# A nanobody on the helical face of a STAS domain

The surface covered by this nanobody was mostly helical, with aliphatic side chains bordered by polar and charged ones. It belonged to a STAS domain-containing protein from Dactylosporangium. Every structure and effect described here was computed, not measured.

Target sequence: MGSDLTADREVTRGGPGPVRVTVRLRGLVDLGTQPILERALDEALAVRDVGEIEVDLSGLTLLDSTGIATILHAYRRGATRHIRVRAHGSTGMVHRVLDITGVLAVLTAED

Starting nanobody: QVQLQESGGGLVQPGGSLRLSCIASGRTDSILYEGWFRQVPGKERTFVSGILLGGGFEYYVNSVKGRFTISRDRAKNTVYLQMNSLKPEDTAVYYCAAVEHTPFEMYWGQGTQVTVSS

Residues are numbered sequentially along each chain, not by an antibody scheme. At the start, the nanobody's CDR2 loop lay along the target's helix from Ile68 to Arg76, while CDR1 and CDR3 met the stretch from Val97 to Thr101. Each trial altered the incumbent, the best design so far, and was compared with it.

## CDR1 and CDR2

The first trial combined Y33F in CDR1 with L52D in CDR2, and predicted binding strength fell sharply. The binder's Tyr33 had rested against the target's Thr101, and Leu52 against Ile68 and Ala69, but the variant could not be placed reliably. A carboxylate is a poor partner for those nonpolar residues, although this trial could not separate the swaps. Neither was kept.

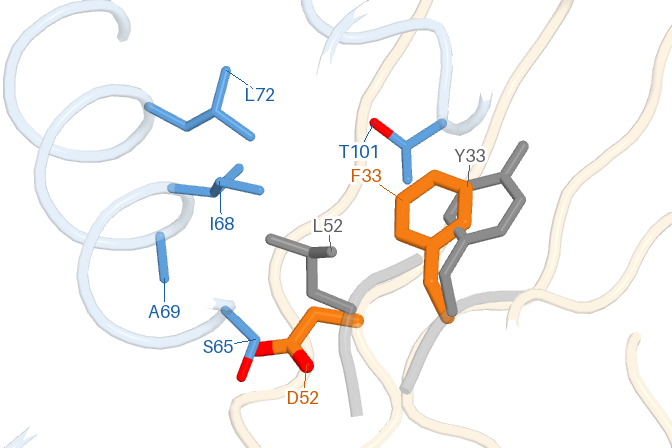
Y33F and L52D laid onto the earlier pose near Ile68, Ala69 and Thr101, with old side chains gray, new ones orange and target residues blue. Dashes in these pictures mark polar contacts in a single prediction; the text follows the consensus of the predictions, so the two can differ.

The sequence containing G55H, in CDR2, was predicted to bind more tightly. Glycine had made no lasting contact, whereas histidine reached the target's Ala69, and the binder's framework residue Phe47 gained contact with Ala105. The ring probably covered helix surface that glycine had left open. This variant became the incumbent.

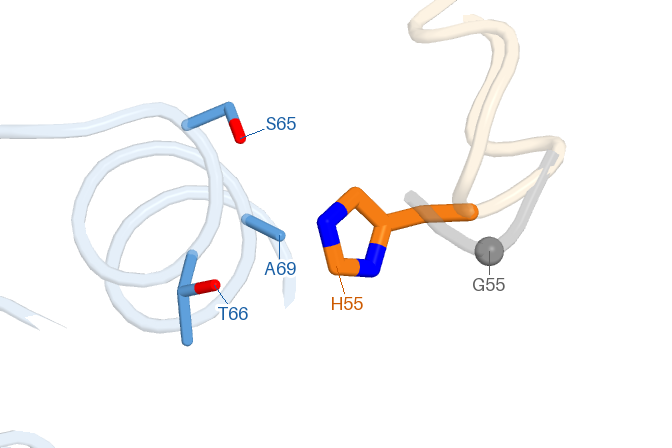
G55H beside the target's Ser65, Thr66 and Ala69.

For H55D, the verdict was poorer predicted binding. Aspartate formed a hydrogen bond to the target's His73 but gave up the packing on Ala69. An exposed hydrogen bond competes with water, and this one apparently did not repay the loss. His55 stayed.

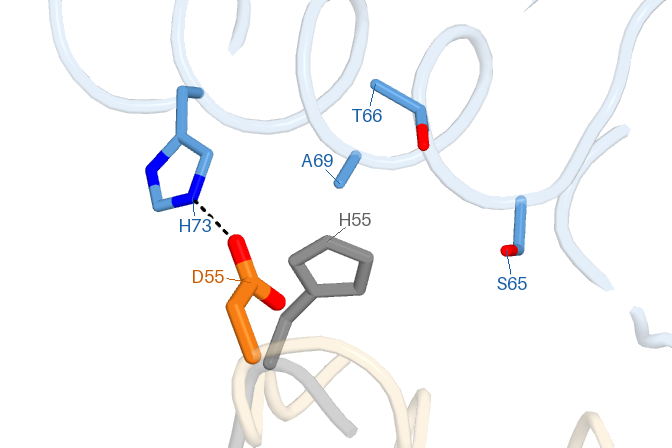
H55D with the target's Ser65, Thr66, Ala69 and His73.

Y33S was predicted to be highly beneficial. Serine only grazed the target's Thr101, where tyrosine had packed. However, the binder's Val99 now reached Thr101, and Phe104 gained a backbone hydrogen bond to the target's Arg96. Removing the bulky ring may have let CDR3 settle closer. Ser33 joined His55 in the incumbent.

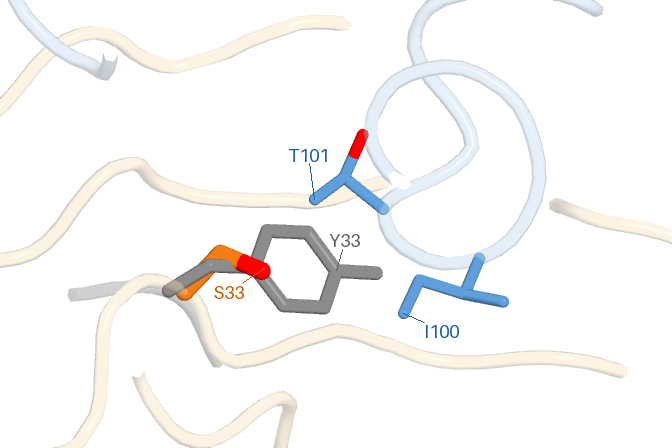
Y33S near the target's Ile100 and Thr101.

For the L52Y variant, modelled binding strength shrank greatly. Tyrosine retained leucine's contacts with the target's Ile68 and Ala69, extended to Ser65 and Leu72, and hydrogen-bonded to the Ser65 backbone. The binder's Tyr59 also gained Gly102, but His55 lost its packing on Ser65. The added contacts did not explain the decline; perhaps the ring was too large to sit comfortably. Leu52 was retained.

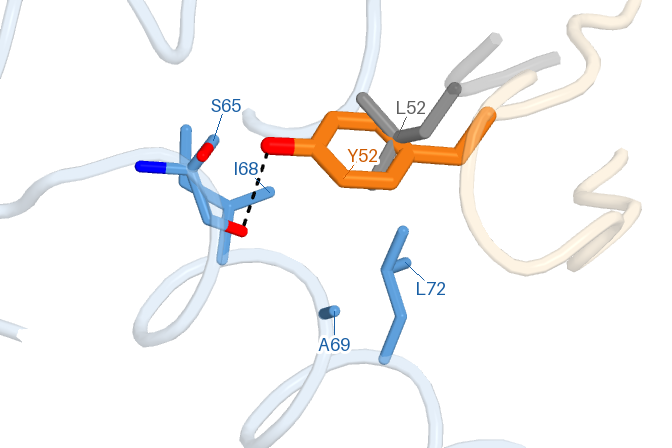
L52Y among the target's Ser65, Ile68, Ala69 and Leu72.

## CDR3 and the helix bearing Ile100

The sequence containing both F104L and M106Q bound more tightly in the prediction. Phe104 had packed on the target's Met93 and Val97. Leucine kept these and added packing on Arg96 and Ile100, though the backbone hydrogen bond to Arg96 disappeared. Gln106 lay against Ile100 as methionine had, and its amide offered a new hydrogen bond to that residue's backbone. Either swap could have supplied the gain, and both entered the incumbent.

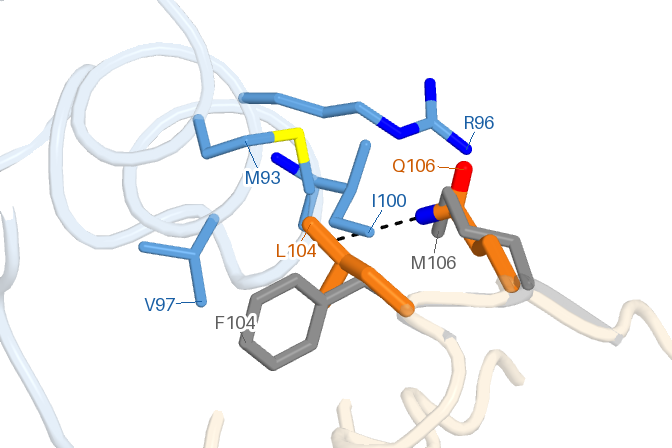
F104L and M106Q against the target's Met93, Arg96, Val97 and Ile100.

## Within the CDR2 and CDR3 loops

Pairing G54A with G56A left predicted binding essentially unaffected. Neither CDR2 position held a steady contact with the target, as glycine or as alanine. The loop seemed to accommodate the extra methyl groups, but the glycines were kept.

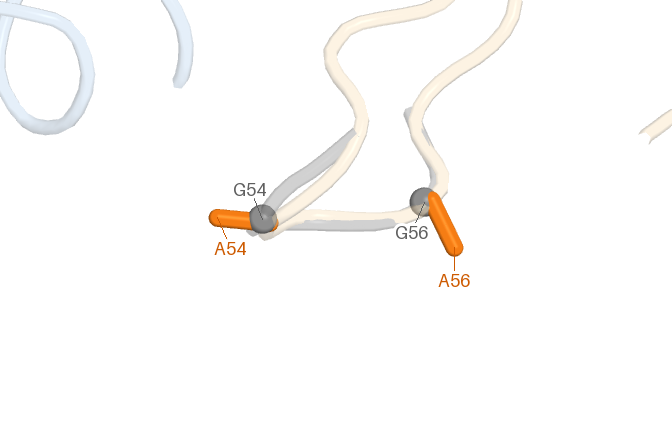
G54A and G56A, with no target residue close enough to draw.

E100D with T102S was likely neutral for modelled binding. These swaps trimmed binder side chains in CDR3 while preserving their chemistry. Neither position engaged the target before or after, and the incumbent stood.

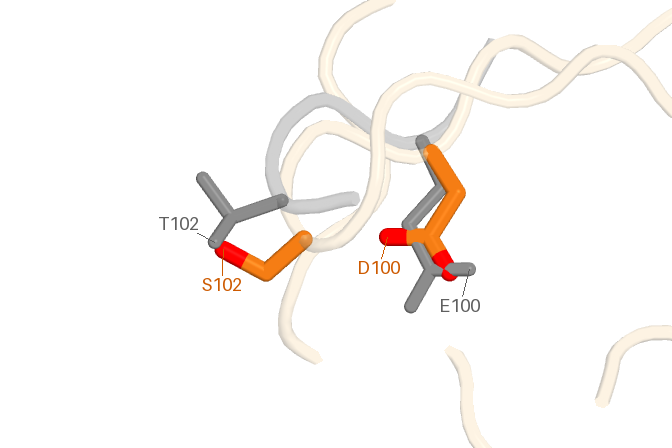
E100D and T102S, with no target residue near enough to show.

For the P103T variant, predicted binding strength held about steady. Neither proline nor threonine made a persistent contact. The neighboring Leu104 exchanged its packing on the target's Arg96 and Ile100 for a backbone hydrogen bond to Arg96, suggesting a small loop adjustment with no net benefit. Pro103 remained.

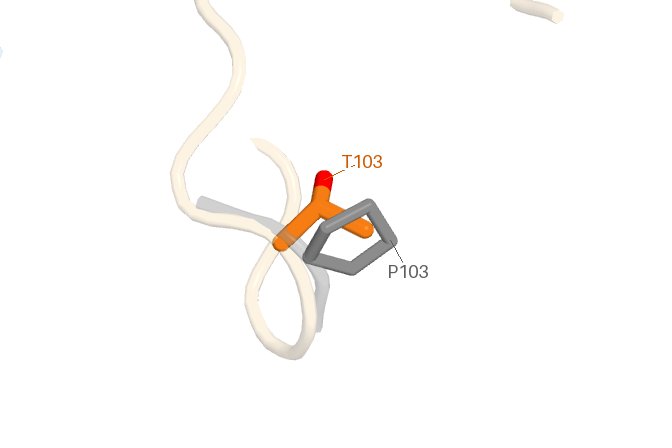
P103T, with no target residue close enough to draw.

The sequence containing G56A and P103T was expected to bind about as tightly as the incumbent. Both positions stayed clear of the target. The binder's Leu104 again gained the backbone bond to Arg96 and lost Ile100, as with P103T alone. The pair was set aside.

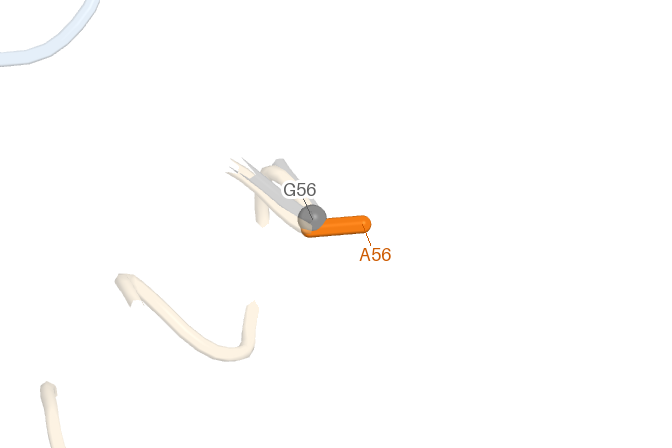
G56A, with no target residue near enough to show.

## Across the two target helices

V99L, in CDR3, gave poorer predicted binding. Valine had spanned the target's Ile100 and Thr101, but leucine touched only Ile100, and the binder's Leu104 lost its own contact there. New packing of the framework's Lys65 on the target's Tyr75 did not compensate. The shorter, beta-branched valine seemed to fit better and was kept.

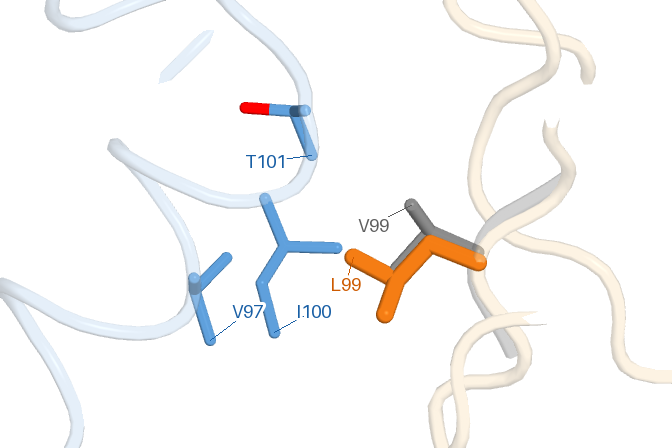
V99L beside the target's Val97, Ile100 and Thr101.

L52D with E58Y was predicted to be strongly detrimental. Asp52 only brushed the target's Ala69 and Leu72, abandoning leucine's hold on Ile68. Tyr58 scarcely reached Arg76, to which Glu58 had made a backbone hydrogen bond, and the binder's His55 came away from Ser65 and Thr66. Aspartate at 52 had now appeared in two steep declines, though never alone. Both swaps were dropped.

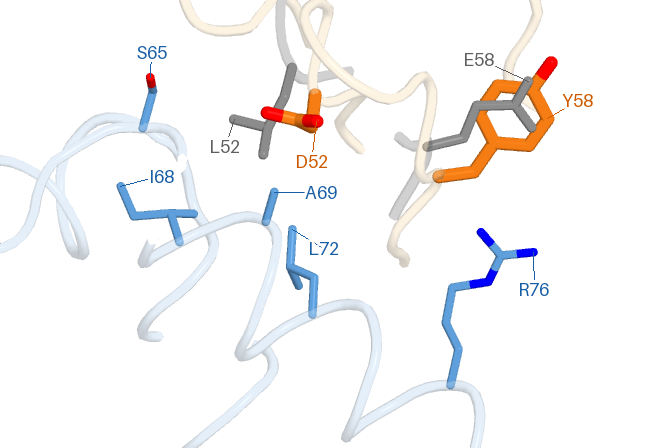
L52D and E58Y with the target's Ser65, Ile68, Ala69, Leu72 and Arg76.

For the L104G variant, computed binding strength largely persisted. Leucine's packing on the target's Met93, Arg96, Val97 and Ile100 vanished, leaving glycine with a backbone hydrogen bond to Arg96. Meanwhile the binder's His101 packed on Asp64 and Val97 and bonded to the Leu63 backbone, which may have offset the loss. Leu104 stayed.

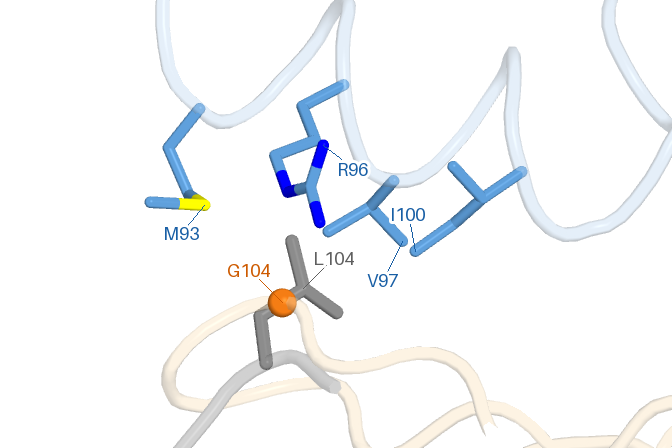
L104G opposite the target's Met93, Arg96, Val97 and Ile100.

The sequence containing E105I bound with little change in predicted tightness. This CDR3 glutamate had only skimmed the target's Ile100, and isoleucine found no steady partner. Added hydrophobicity presumably had nothing to bury against, and the swap was not adopted.

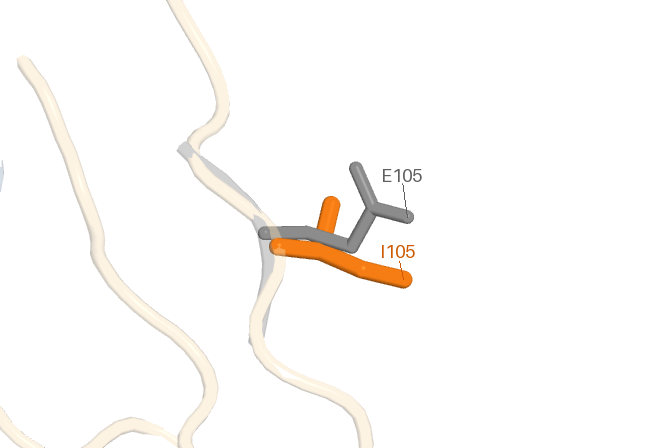
E105I, with no target residue close enough to draw.

The result for L52R was far poorer predicted binding. Where leucine had sat on the target's Ile68 and Ala69, arginine yielded no trustworthy arrangement of the complex. Its length and charge plausibly clashed with a site suited to a compact nonpolar group. The incumbent kept Leu52.

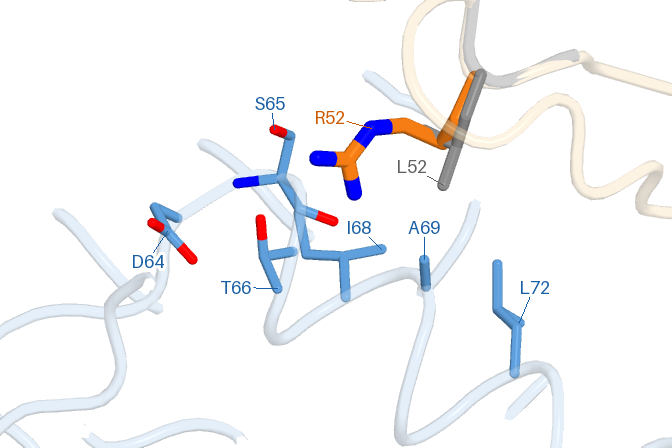
L52R laid onto the earlier pose near the target's Ser65, Ile68, Ala69 and Leu72.

## Around the CDR loops

T102S alone was likely neutral for predicted binding. Neither side chain at this CDR3 position held onto the target, so the lost methyl group apparently mattered little. Thr102 remained.

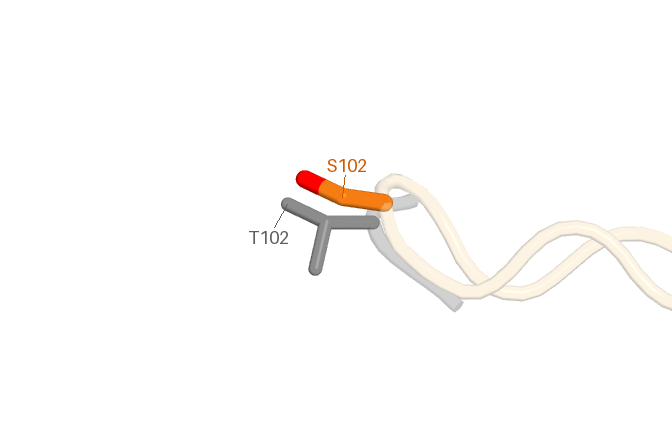
T102S, with no target residue near enough to show.

For the variant carrying E34L and E105I, modelled binding strength stayed much the same. The binder's position 34, in CDR1, made no steady contact in either form, and position 105 again lost its faint touch on Ile100. Neither acid seemed important for recognition, and the incumbent was unchanged.

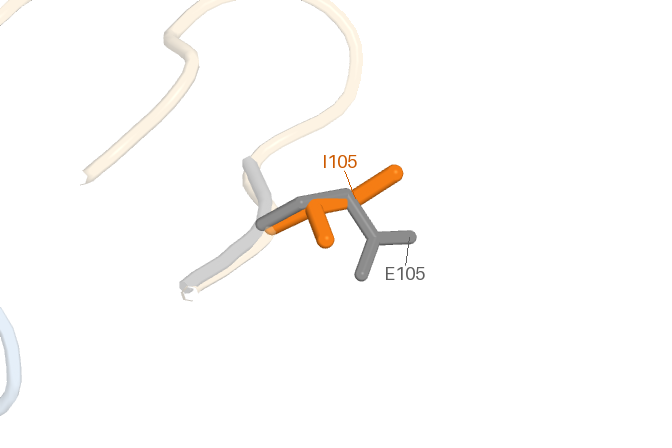
E105I, with no target residue within drawing distance.

The sequence containing G54A alone was predicted to bind about as tightly as before. As in the earlier pairing, alanine offered the target no more contact than glycine had. It was not carried forward.

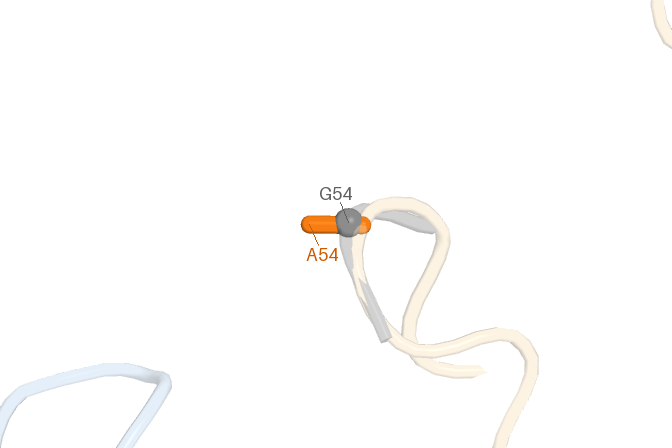
G54A, with no target residue close enough to draw.

L104Y left predicted binding essentially unaffected. Tyrosine packed on the target's Met93 and Val97 and made the backbone hydrogen bond to Arg96, much as phenylalanine once had, but lacked leucine's packing on Arg96 and Ile100. Leu104 was kept. With glycine and tyrosine both tolerated here, M106Q was the likelier source of the earlier joint gain, though it was never tested alone.

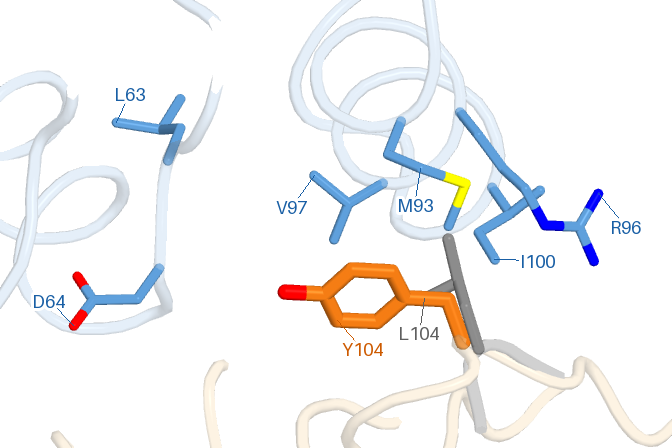
L104Y near the target's Met93, Arg96, Val97 and Ile100.

## The whole interface

The best design carried Y33S, G55H, F104L and M106Q. It was predicted to bind far better than the starting nanobody, through a confidently modelled interface.

Final nanobody: QVQLQESGGGLVQPGGSLRLSCIASGRTDSILSEGWFRQVPGKERTFVSGILLGHGFEYYVNSVKGRFTISRDRAKNTVYLQMNSLKPEDTAVYYCAAVEHTPLEQYWGQGTQVTVSS

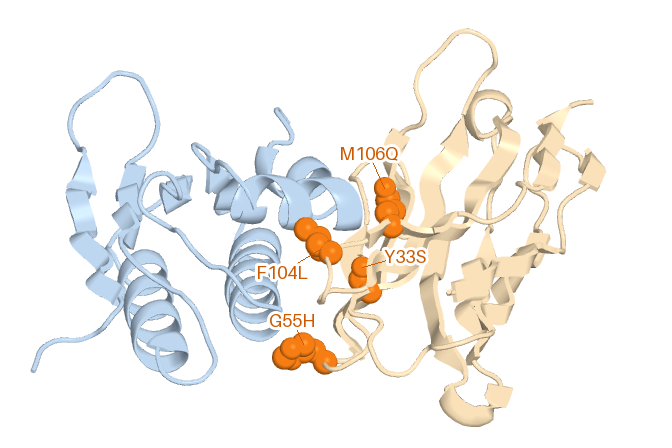
The final complex, with the target pale blue, the binder pale orange and side chains that differ from the start as orange spheres.

On the helix bearing the target's Ile68 and Ala69, the predictions favored a compact aliphatic leucine at binder position 52. Beside it they favored histidine at 55, which covered Ser65, Thr66 and Ala69 and bonded to the Ser65 backbone. The binder's Phe57 and Tyr59 packed around Leu72, and Phe47 on Gly102, Ala105 and Val106, but these aromatics were never varied.

Near the target's Ile100 and Thr101, the predictions favored a small serine at 33, valine at 99 and probably glutamine at 106 for its hydrogen bond to the target backbone. Position 104 accepted very different sizes, and the swaps tried at 34, 54, 56, 100, 102, 103 and 105 mattered little. They disfavored charge or aromatic bulk at 52, aspartate at 55, tyrosine at 33 and the longer leucine at 99.